Substitutions in a nanobody designed against a Sphingomonas protein

The target is the Rap1a immunity protein domain-containing protein of Sphingomonas sanxanigenens.

Target sequence, possibly a single domain: MLPLGGGVLAQPKPARSFYASTVTASFLAGSCEGTKLDPLEADFCSGYIIGVYDALSLNGLICPSAASTTMQAVAIGRKEILDHPERWDRNPSVLVRDALKRAFPCR

Starting nanobody, numbered sequentially rather than by an antibody scheme: QVQLQESGGGLVQAGGSLRLSCAVSGITVRAAWMYWYRQAPGKQRELVAIITKLGRLYYADSAKGRFTISRDNTKNTVYLQMDNLKPEDTAVYYCNALARLREYWGQGTQVTVSS

Computed backbone of the complex, before any changes:
Amino acid sequence: MLPLGGGVLAQPKPARSFYASTVTASFLAGSCEGTKLDPLEADFCSGYIIGVYDALSLNGLICPSAASTTMQAVAIGRKEILDHPERWDRNPSVLVRDALKRAFPCR
Amino acid sequence: QVQLQESGGGLVQAGGSLRLSCAVSGITVRAAWMYWYRQAPGKQRELVAIITKLGRLYYADSAKGRFTISRDNTKNTVYLQMDNLKPEDTAVYYCNALARLREYWGQGTQVTVSS
């Protein structure tokens, strides 16, 4: 979880080690910041956040209530990405996950 | 066809200034997230600055206070003003755009800062 810079990767290069897709936080932020006139970007932004939301909820890692809505989850994820440009070098699903865990805690 | 063409690089003494330009065709810079990256030999490419569609600005810590990203929508061009340059700023500088879920890259311009 705490990656160090290139010096930590002293081992020979193995095959790829993919923990996530190549979608970056700045890519997601770009699709989430936007004009309402670009449905392709808006749909990608919403779909990405909904995917994270569903994966977390169905695995019991967040606990939305009956009053929670998908639009609320999208708004929360969108706000997290756009409000924290210092984190645009990080994995976007981690940022969305952390925001959704704060909003929909289990307990 | 989308093209990003950087210019303005060169050799400059430490403490000096350069202004990089990224001339864009095929997309509108106002409708894109525009980025400057740089890559020094043997190092990973790093983000330097962003100007978003809505005009928000982001700078990496190494660039804050010294570099300014801007755009001229009339000329469809993005700039990177680099002041108080240091030898550590020596790198190839790349212009990058994200529009409509596509990324576009320029060929890069060399910046060399001598002491």

All structures and outcomes below are computational predictions, not measurements.

1. Relative to the starting design, T52S/R56V makes the predicted interaction stronger. Both substitutions lie in the binder's CDR2. Ser52, like the threonine before it, hydrogen-bonds to target Glu33 and rests against target Trp88. Arg56 gives up a hydrogen bond to the backbone of target Leu82, while Val56 packs against target Pro85 and Trp88, rings that plausibly suit a compact hydrophobic partner. This mutant cannot apportion the credit, and both substitutions enter the baseline.

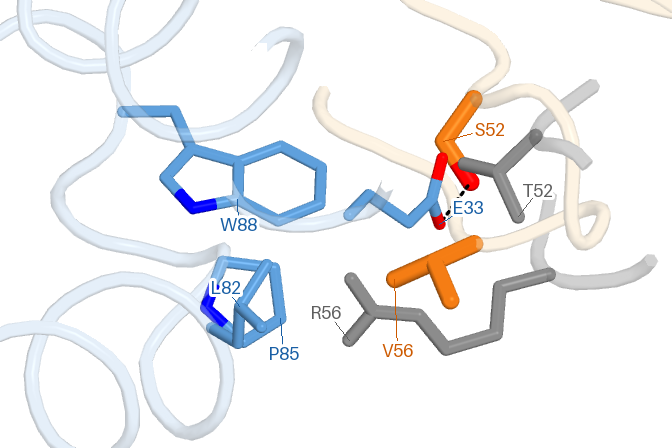
T52S/R56V beside target Glu33, Leu82, Pro85 and Trp88, with old side chains gray, new ones orange and target residues blue. The close-ups each come from a single predicted structure, whose polar contacts are dashed; the text goes by what most predictions agree on, which may be fewer bonds.

2. Judged against the baseline, the Y35T mutant's modelled hold on the target is firmer. Tyr35, in CDR1, packs against and hydrogen-bonds to target Ser26, which threonine only grazes. Binder Trp33 now bonds to Ser26 instead of target Glu33, and binder Glu103 gains contact with target Phe27. Removing the ring may let its neighbors settle more favorably. Thr35 joins the baseline.

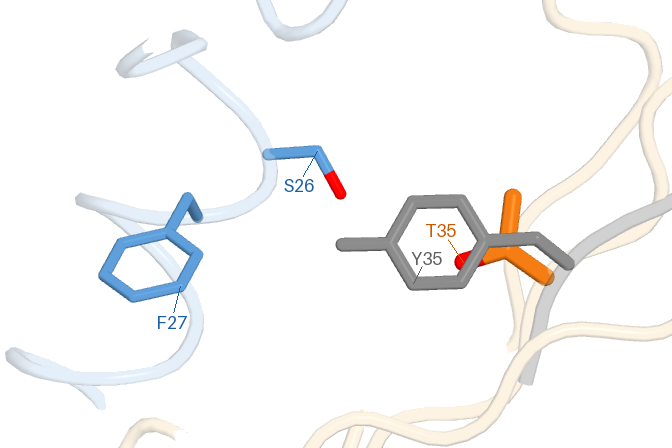
Y35T beside target Ser26 and Phe27.

3. Per the model, binding falls steeply after L101Y. Leu101, in CDR3, sits against target Phe27, Leu40, Glu41 and Phe44, a largely hydrophobic helical patch. Tyrosine may be too large for it, but the mutant cannot be placed reliably on the target, so that explanation is tentative. Leu101 stays.

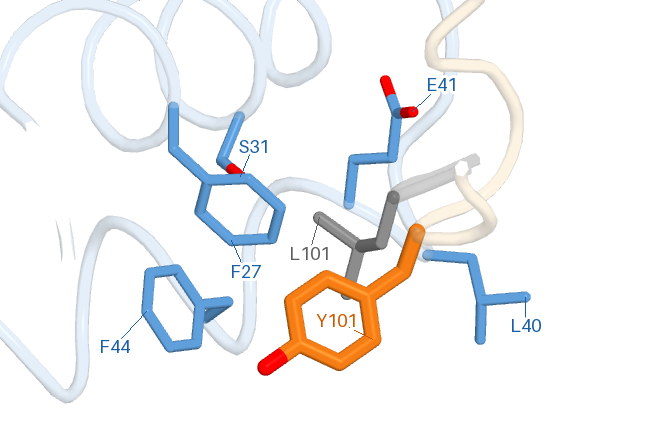
L101Y with target Phe27, Leu40, Glu41 and Phe44.

4. With L54E in place, the binder is predicted to bind about as before. Leucine and glutamate at this CDR2 position both touch target Glu33 and hydrogen-bond to it through their backbone. Glutamate also brings a like charge close to Glu33, at little apparent cost, perhaps because the backbone bond matters more than the side chain. The baseline is unchanged.

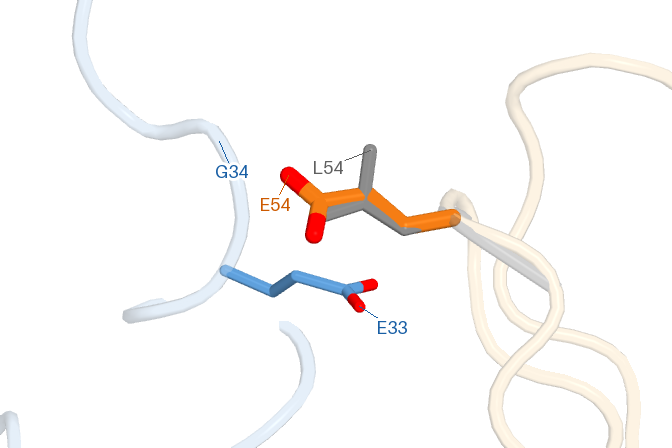
L54E beside target Glu33 and Gly34.

5. With T35Y/Y58S, computed binding comes out far weaker than for the baseline. The first substitution restores the ring near target Ser26. The second removes a CDR2 tyrosine that lies against target Glu86 and Asp89 and hydrogen-bonds to Asp89. Serine keeps a hydroxyl but probably lacks the reach. No dependable bound structure emerges, the two effects cannot be separated, and neither substitution is kept.

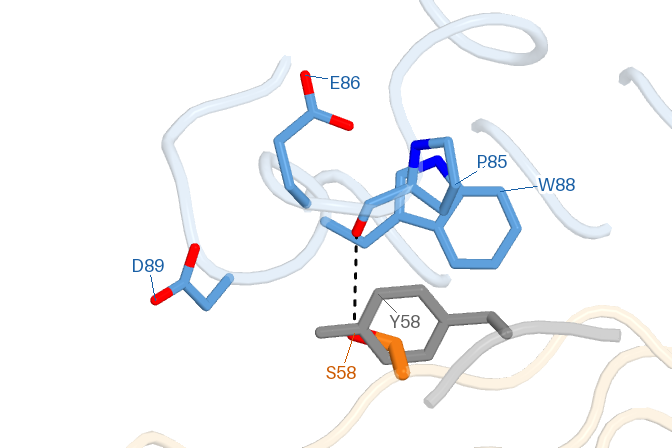
Y58S with target Pro85, Glu86, Trp88 and Asp89.

6. The L98M substitution leaves predicted affinity essentially unaltered. Leu98, in CDR3, contacts Phe27 and Gly30 on a target helix. Methionine preserves those contacts and extends to target Ser31. A flexible nonpolar chain seems an adequate replacement, but the added contact brings no clear gain, and the baseline keeps leucine.

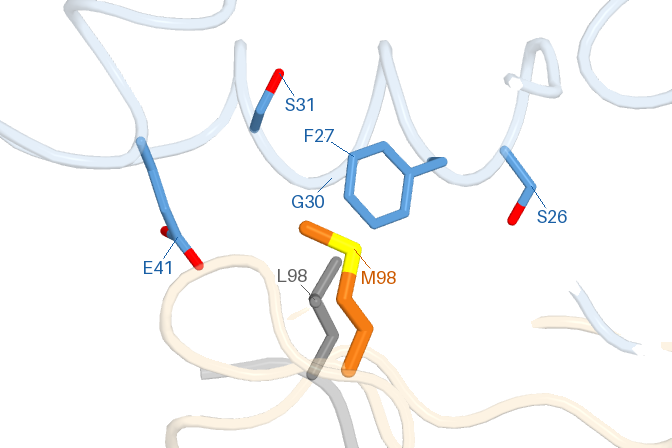
L98M beside target Phe27, Gly30 and Ser31.

7. Relative to the baseline, S52T makes the modelled interaction much weaker. Threonine retains the hydrogen bond to target Glu33 and the contact with target Trp88, and also packs against Glu33. Elsewhere, binder Trp33, Leu47 and Val56 lose their packing against target Ser26, Asp89 and Pro85, respectively. The extra methyl group may wedge the surfaces slightly apart. Ser52 stays, and this isolated reversal suggests that it contributed to the first mutant's gain.

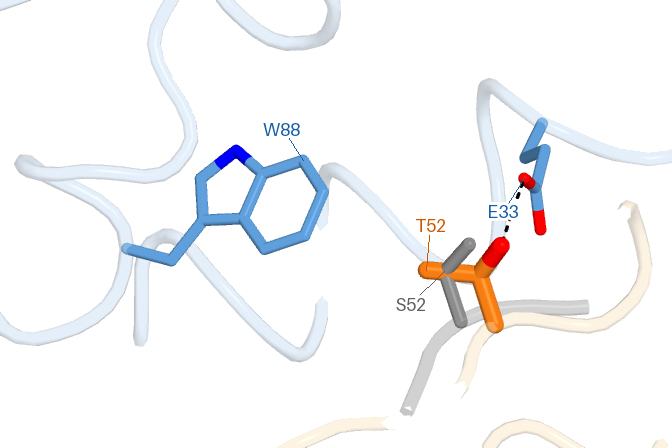
S52T beside target Glu33 and Trp88.

8. The L98F mutant's predicted hold is looser than the baseline's. Phenylalanine keeps leucine's contacts with target Phe27 and Gly30 and reaches target Glu41, while binder Lys53 stops packing against target Glu33. Since methionine is tolerated, the difficulty may be the rigid, wide ring and its approach to a charged residue. Leu98 is retained.

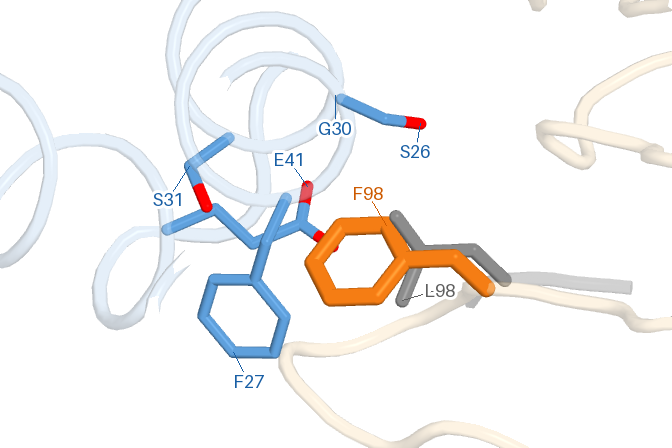
L98F beside target Phe27, Gly30 and Glu41.

9. Computed binding drops sharply after Y58D/R100G. Aspartate puts a negative charge where Tyr58 meets the acidic target residues Glu86 and Asp89. Glycine removes the CDR3 arginine that forms a salt bridge with target Asp38, and it may also make the loop more flexible. Either could be costly, but the model finds no convincing arrangement of the complex and cannot distinguish them. The baseline stands.

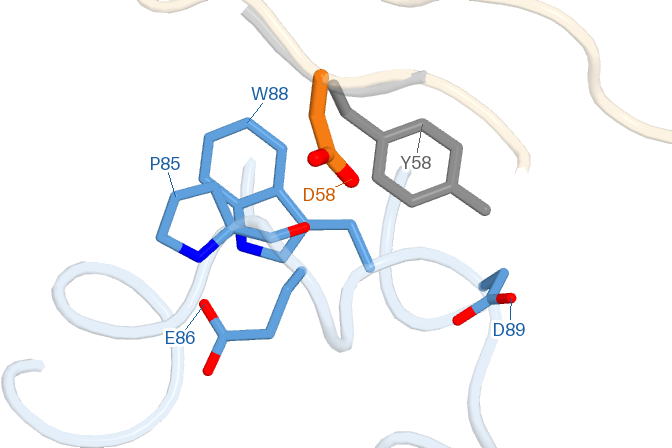
Y58D with target Pro85, Glu86, Trp88 and Asp89, the mutant being laid onto the baseline's pose.

10. Carrying T35Y/L57T, the binder is expected to bind more loosely than the baseline. At position 57, in CDR2, both leucine and threonine merely brush target Pro85. Tyr35 regains its packing and hydrogen bond with target Ser26, and binder Trp33 switches its bond from Ser26 back to target Glu33. This undoes the rearrangement seen in mutant 2, making tyrosine the likelier cause, although L57T is not tested alone. Both are discarded.

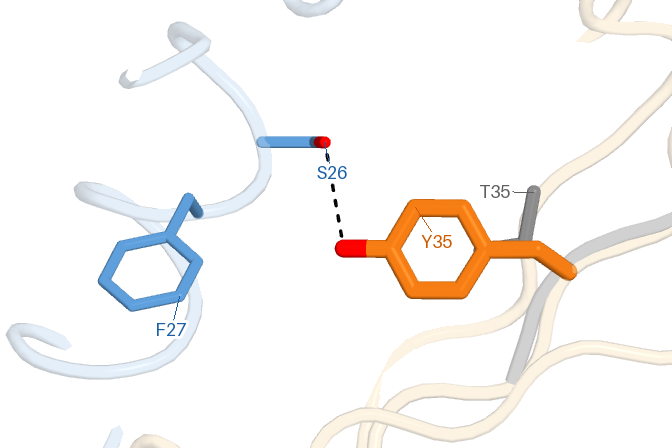
T35Y beside target Ser26 and Phe27, with the baseline binder laid onto the mutant's pose.

11. With L98R, predicted binding comes out far weaker than for the baseline. Arginine still touches target Phe27, though no longer Gly30. It hydrogen-bonds to the Phe27 backbone and to Ser31, and forms a salt bridge with target Glu41. However, binder Lys53 loses its own bridge to Glu41, and binder Arg100 loses its bridge to target Asp38. The new charge appears to compete with established pairs, so a residue can gain bonds while the interface suffers. Leu98 remains.

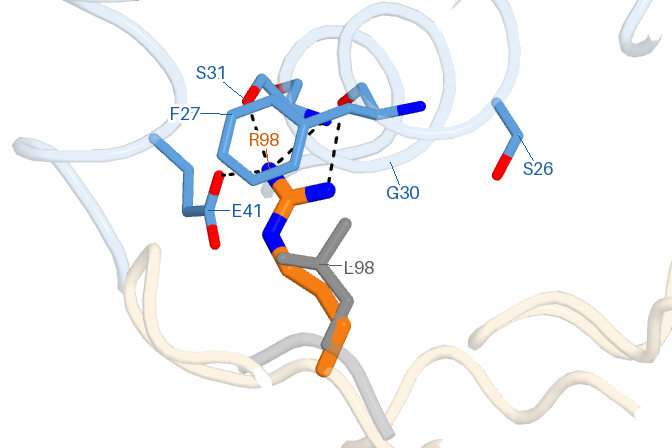
L98R beside target Phe27, Ser31 and Glu41.

12. The L101F substitution greatly decreases modelled affinity. Phenylalanine still meets target Phe27, Leu40 and Phe44, but exchanges leucine's packing on target Glu41 for a backbone hydrogen bond. The bridge from binder Arg100 to target Asp38 disappears, as does binder Glu103's contact with Phe27. Together with the tyrosine mutant, this suggests that an aromatic ring is too bulky here even without a hydroxyl. The baseline keeps Leu101.

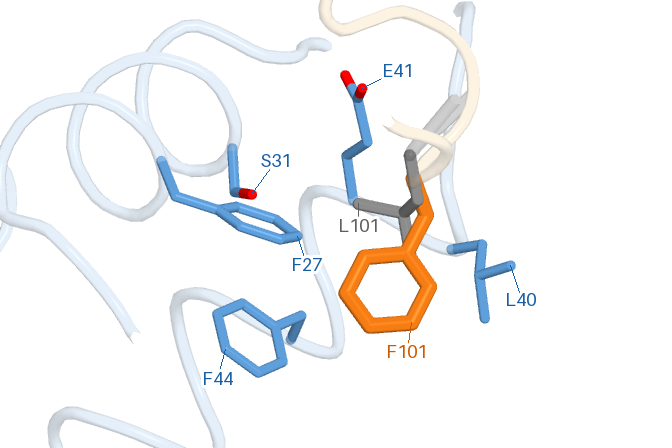
L101F with target Phe27, Leu40, Glu41 and Phe44.

13. Relative to the baseline, L101A makes the predicted interaction neither appreciably stronger nor weaker. Alanine gives up target Phe27 and Phe44, still touches Leu40 and Glu41, and gains a backbone hydrogen bond to Glu41. Binder Arg100 again loses its bridge to target Asp38, so that loss alone is unlikely to explain the phenylalanine result. The site apparently tolerates spare room better than crowding. Leucine is kept.

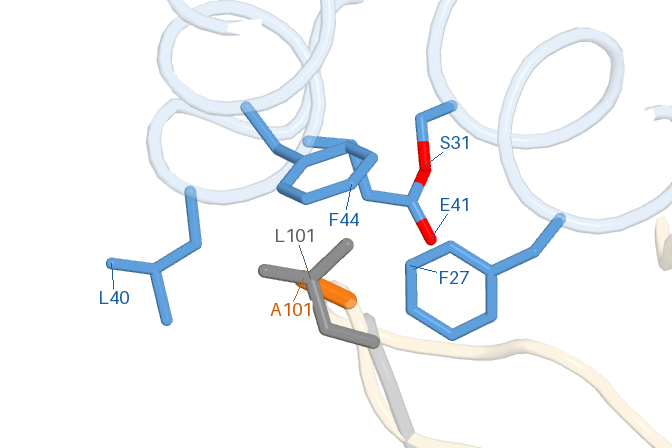
L101A with target Phe27, Leu40, Glu41 and Phe44.

14. Judged against the baseline, the L54I/Y58L mutant's computed hold is much looser. Ile54 touches target Glu33 but lacks leucine's backbone hydrogen bond to it. Leu58 contacts target Pro85 instead of Glu86 and Asp89, and has no hydroxyl to offer Asp89. Binder Leu47, in the framework, also parts from Asp89, and binder Glu103 from target Phe27. Either substitution could contribute, and neither is carried forward.

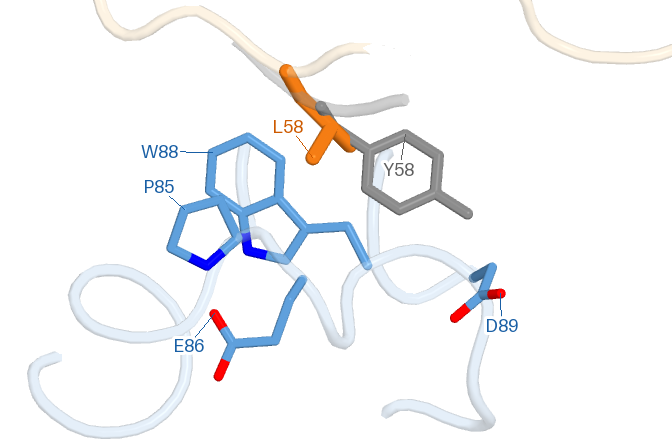
Y58L with target Pro85, Glu86, Trp88 and Asp89.

15. Per the model, binding declines steeply after W33T/L54E. Binder Trp33, in CDR1, spans target Ser26, Ala29, Gly30, Glu33 and Trp88 and hydrogen-bonds to Ser26. Threonine only skims Ser26, Gly30 and Glu33. Glu54 stays against target Glu33, this time without the backbone bond. Because L54E alone is roughly neutral, removal of the broad indole ring is the probable cause. The baseline is unchanged.

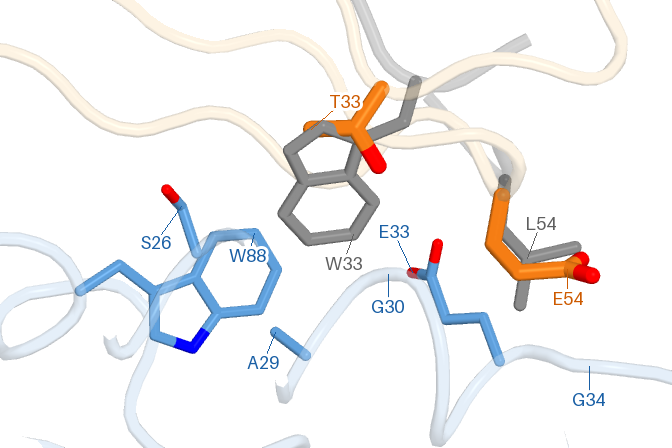
W33T/L54E with target Ser26, Ala29, Gly30, Glu33 and Trp88.

16. With Y58N, the binder is predicted to bind far more loosely. Asparagine touches target Pro85 and hydrogen-bonds to its backbone, abandoning tyrosine's contacts with target Glu86 and Asp89. Binder Leu47, Ser52 and Glu103 lose their packing against target Asp89, Trp88 and Phe27, respectively. This substitution isolates position 58, and suggests that tyrosine's long ring and terminal hydroxyl help seat the wider interface. Tyr58 stays.

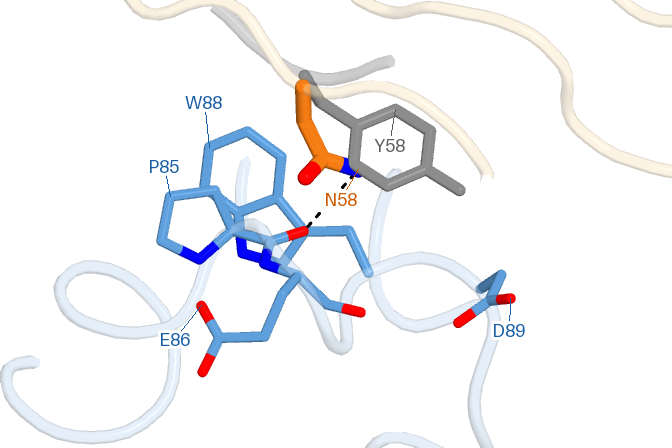
Y58N with target Pro85, Glu86, Trp88 and Asp89.

17. With E103M, modelled binding comes out about equal to the baseline. Both glutamate and methionine at this CDR3 position lie against target Phe27. The contact may need only the nonpolar stem that the two share, leaving the charge unimportant. Glu103 is retained.

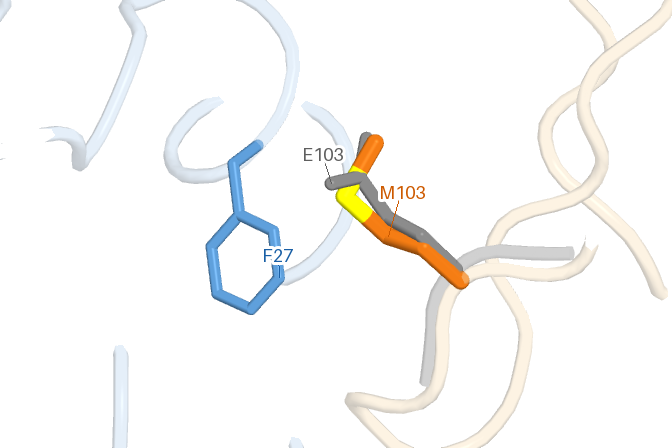
E103M beside target Phe27.

The best design overall is mutant 2, which carries Y35T/T52S/R56V. It is predicted to bind far better than the starting nanobody, although its modelled interface is only moderately certain.

Final sequence: QVQLQESGGGLVQAGGSLRLSCAVSGITVRAAWMTWYRQAPGKQRELVAIISKLGVLYYADSAKGRFTISRDNTKNTVYLQMDNLKPEDTAVYYCNALARLREYWGQGTQVTVSS

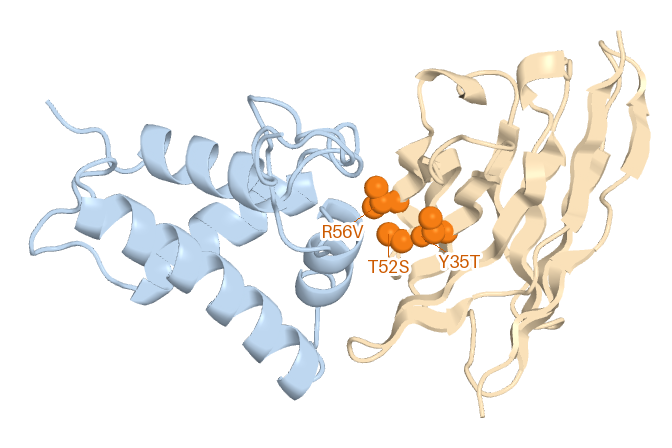
The final complex, with the target pale blue, the binder pale orange and the side chains that differ from the start as orange spheres.

The predictions favor large aromatic residues at binder positions 33 and 58. Tryptophan at 33 covers the target helix around Ser26 to Gly30 and reaches Trp88, while tyrosine at 58 meets target Glu86 and Asp89. Compact residues are preferred nearby: threonine rather than tyrosine at 35, and serine rather than threonine at 52, beside target Glu33. Valine at 56 joins binder Ile50 against target Trp88, though its benefit is not isolated.

Near target Phe27, the predictions favor nonpolar, nonaromatic side chains: leucine or methionine at binder position 98, and leucine or alanine at 101. Binder Lys53 and Arg100 supply positive charge to target Glu41 and Asp38, although the latter bridge can be lost at little apparent cost. Position 54 accepts glutamate, and 103 accepts methionine.

The changes to avoid, according to the model, are shrinking Trp33 or Tyr58, enlarging Ser52, putting a ring at 35, 98 or 101, and adding a competing positive charge at 98.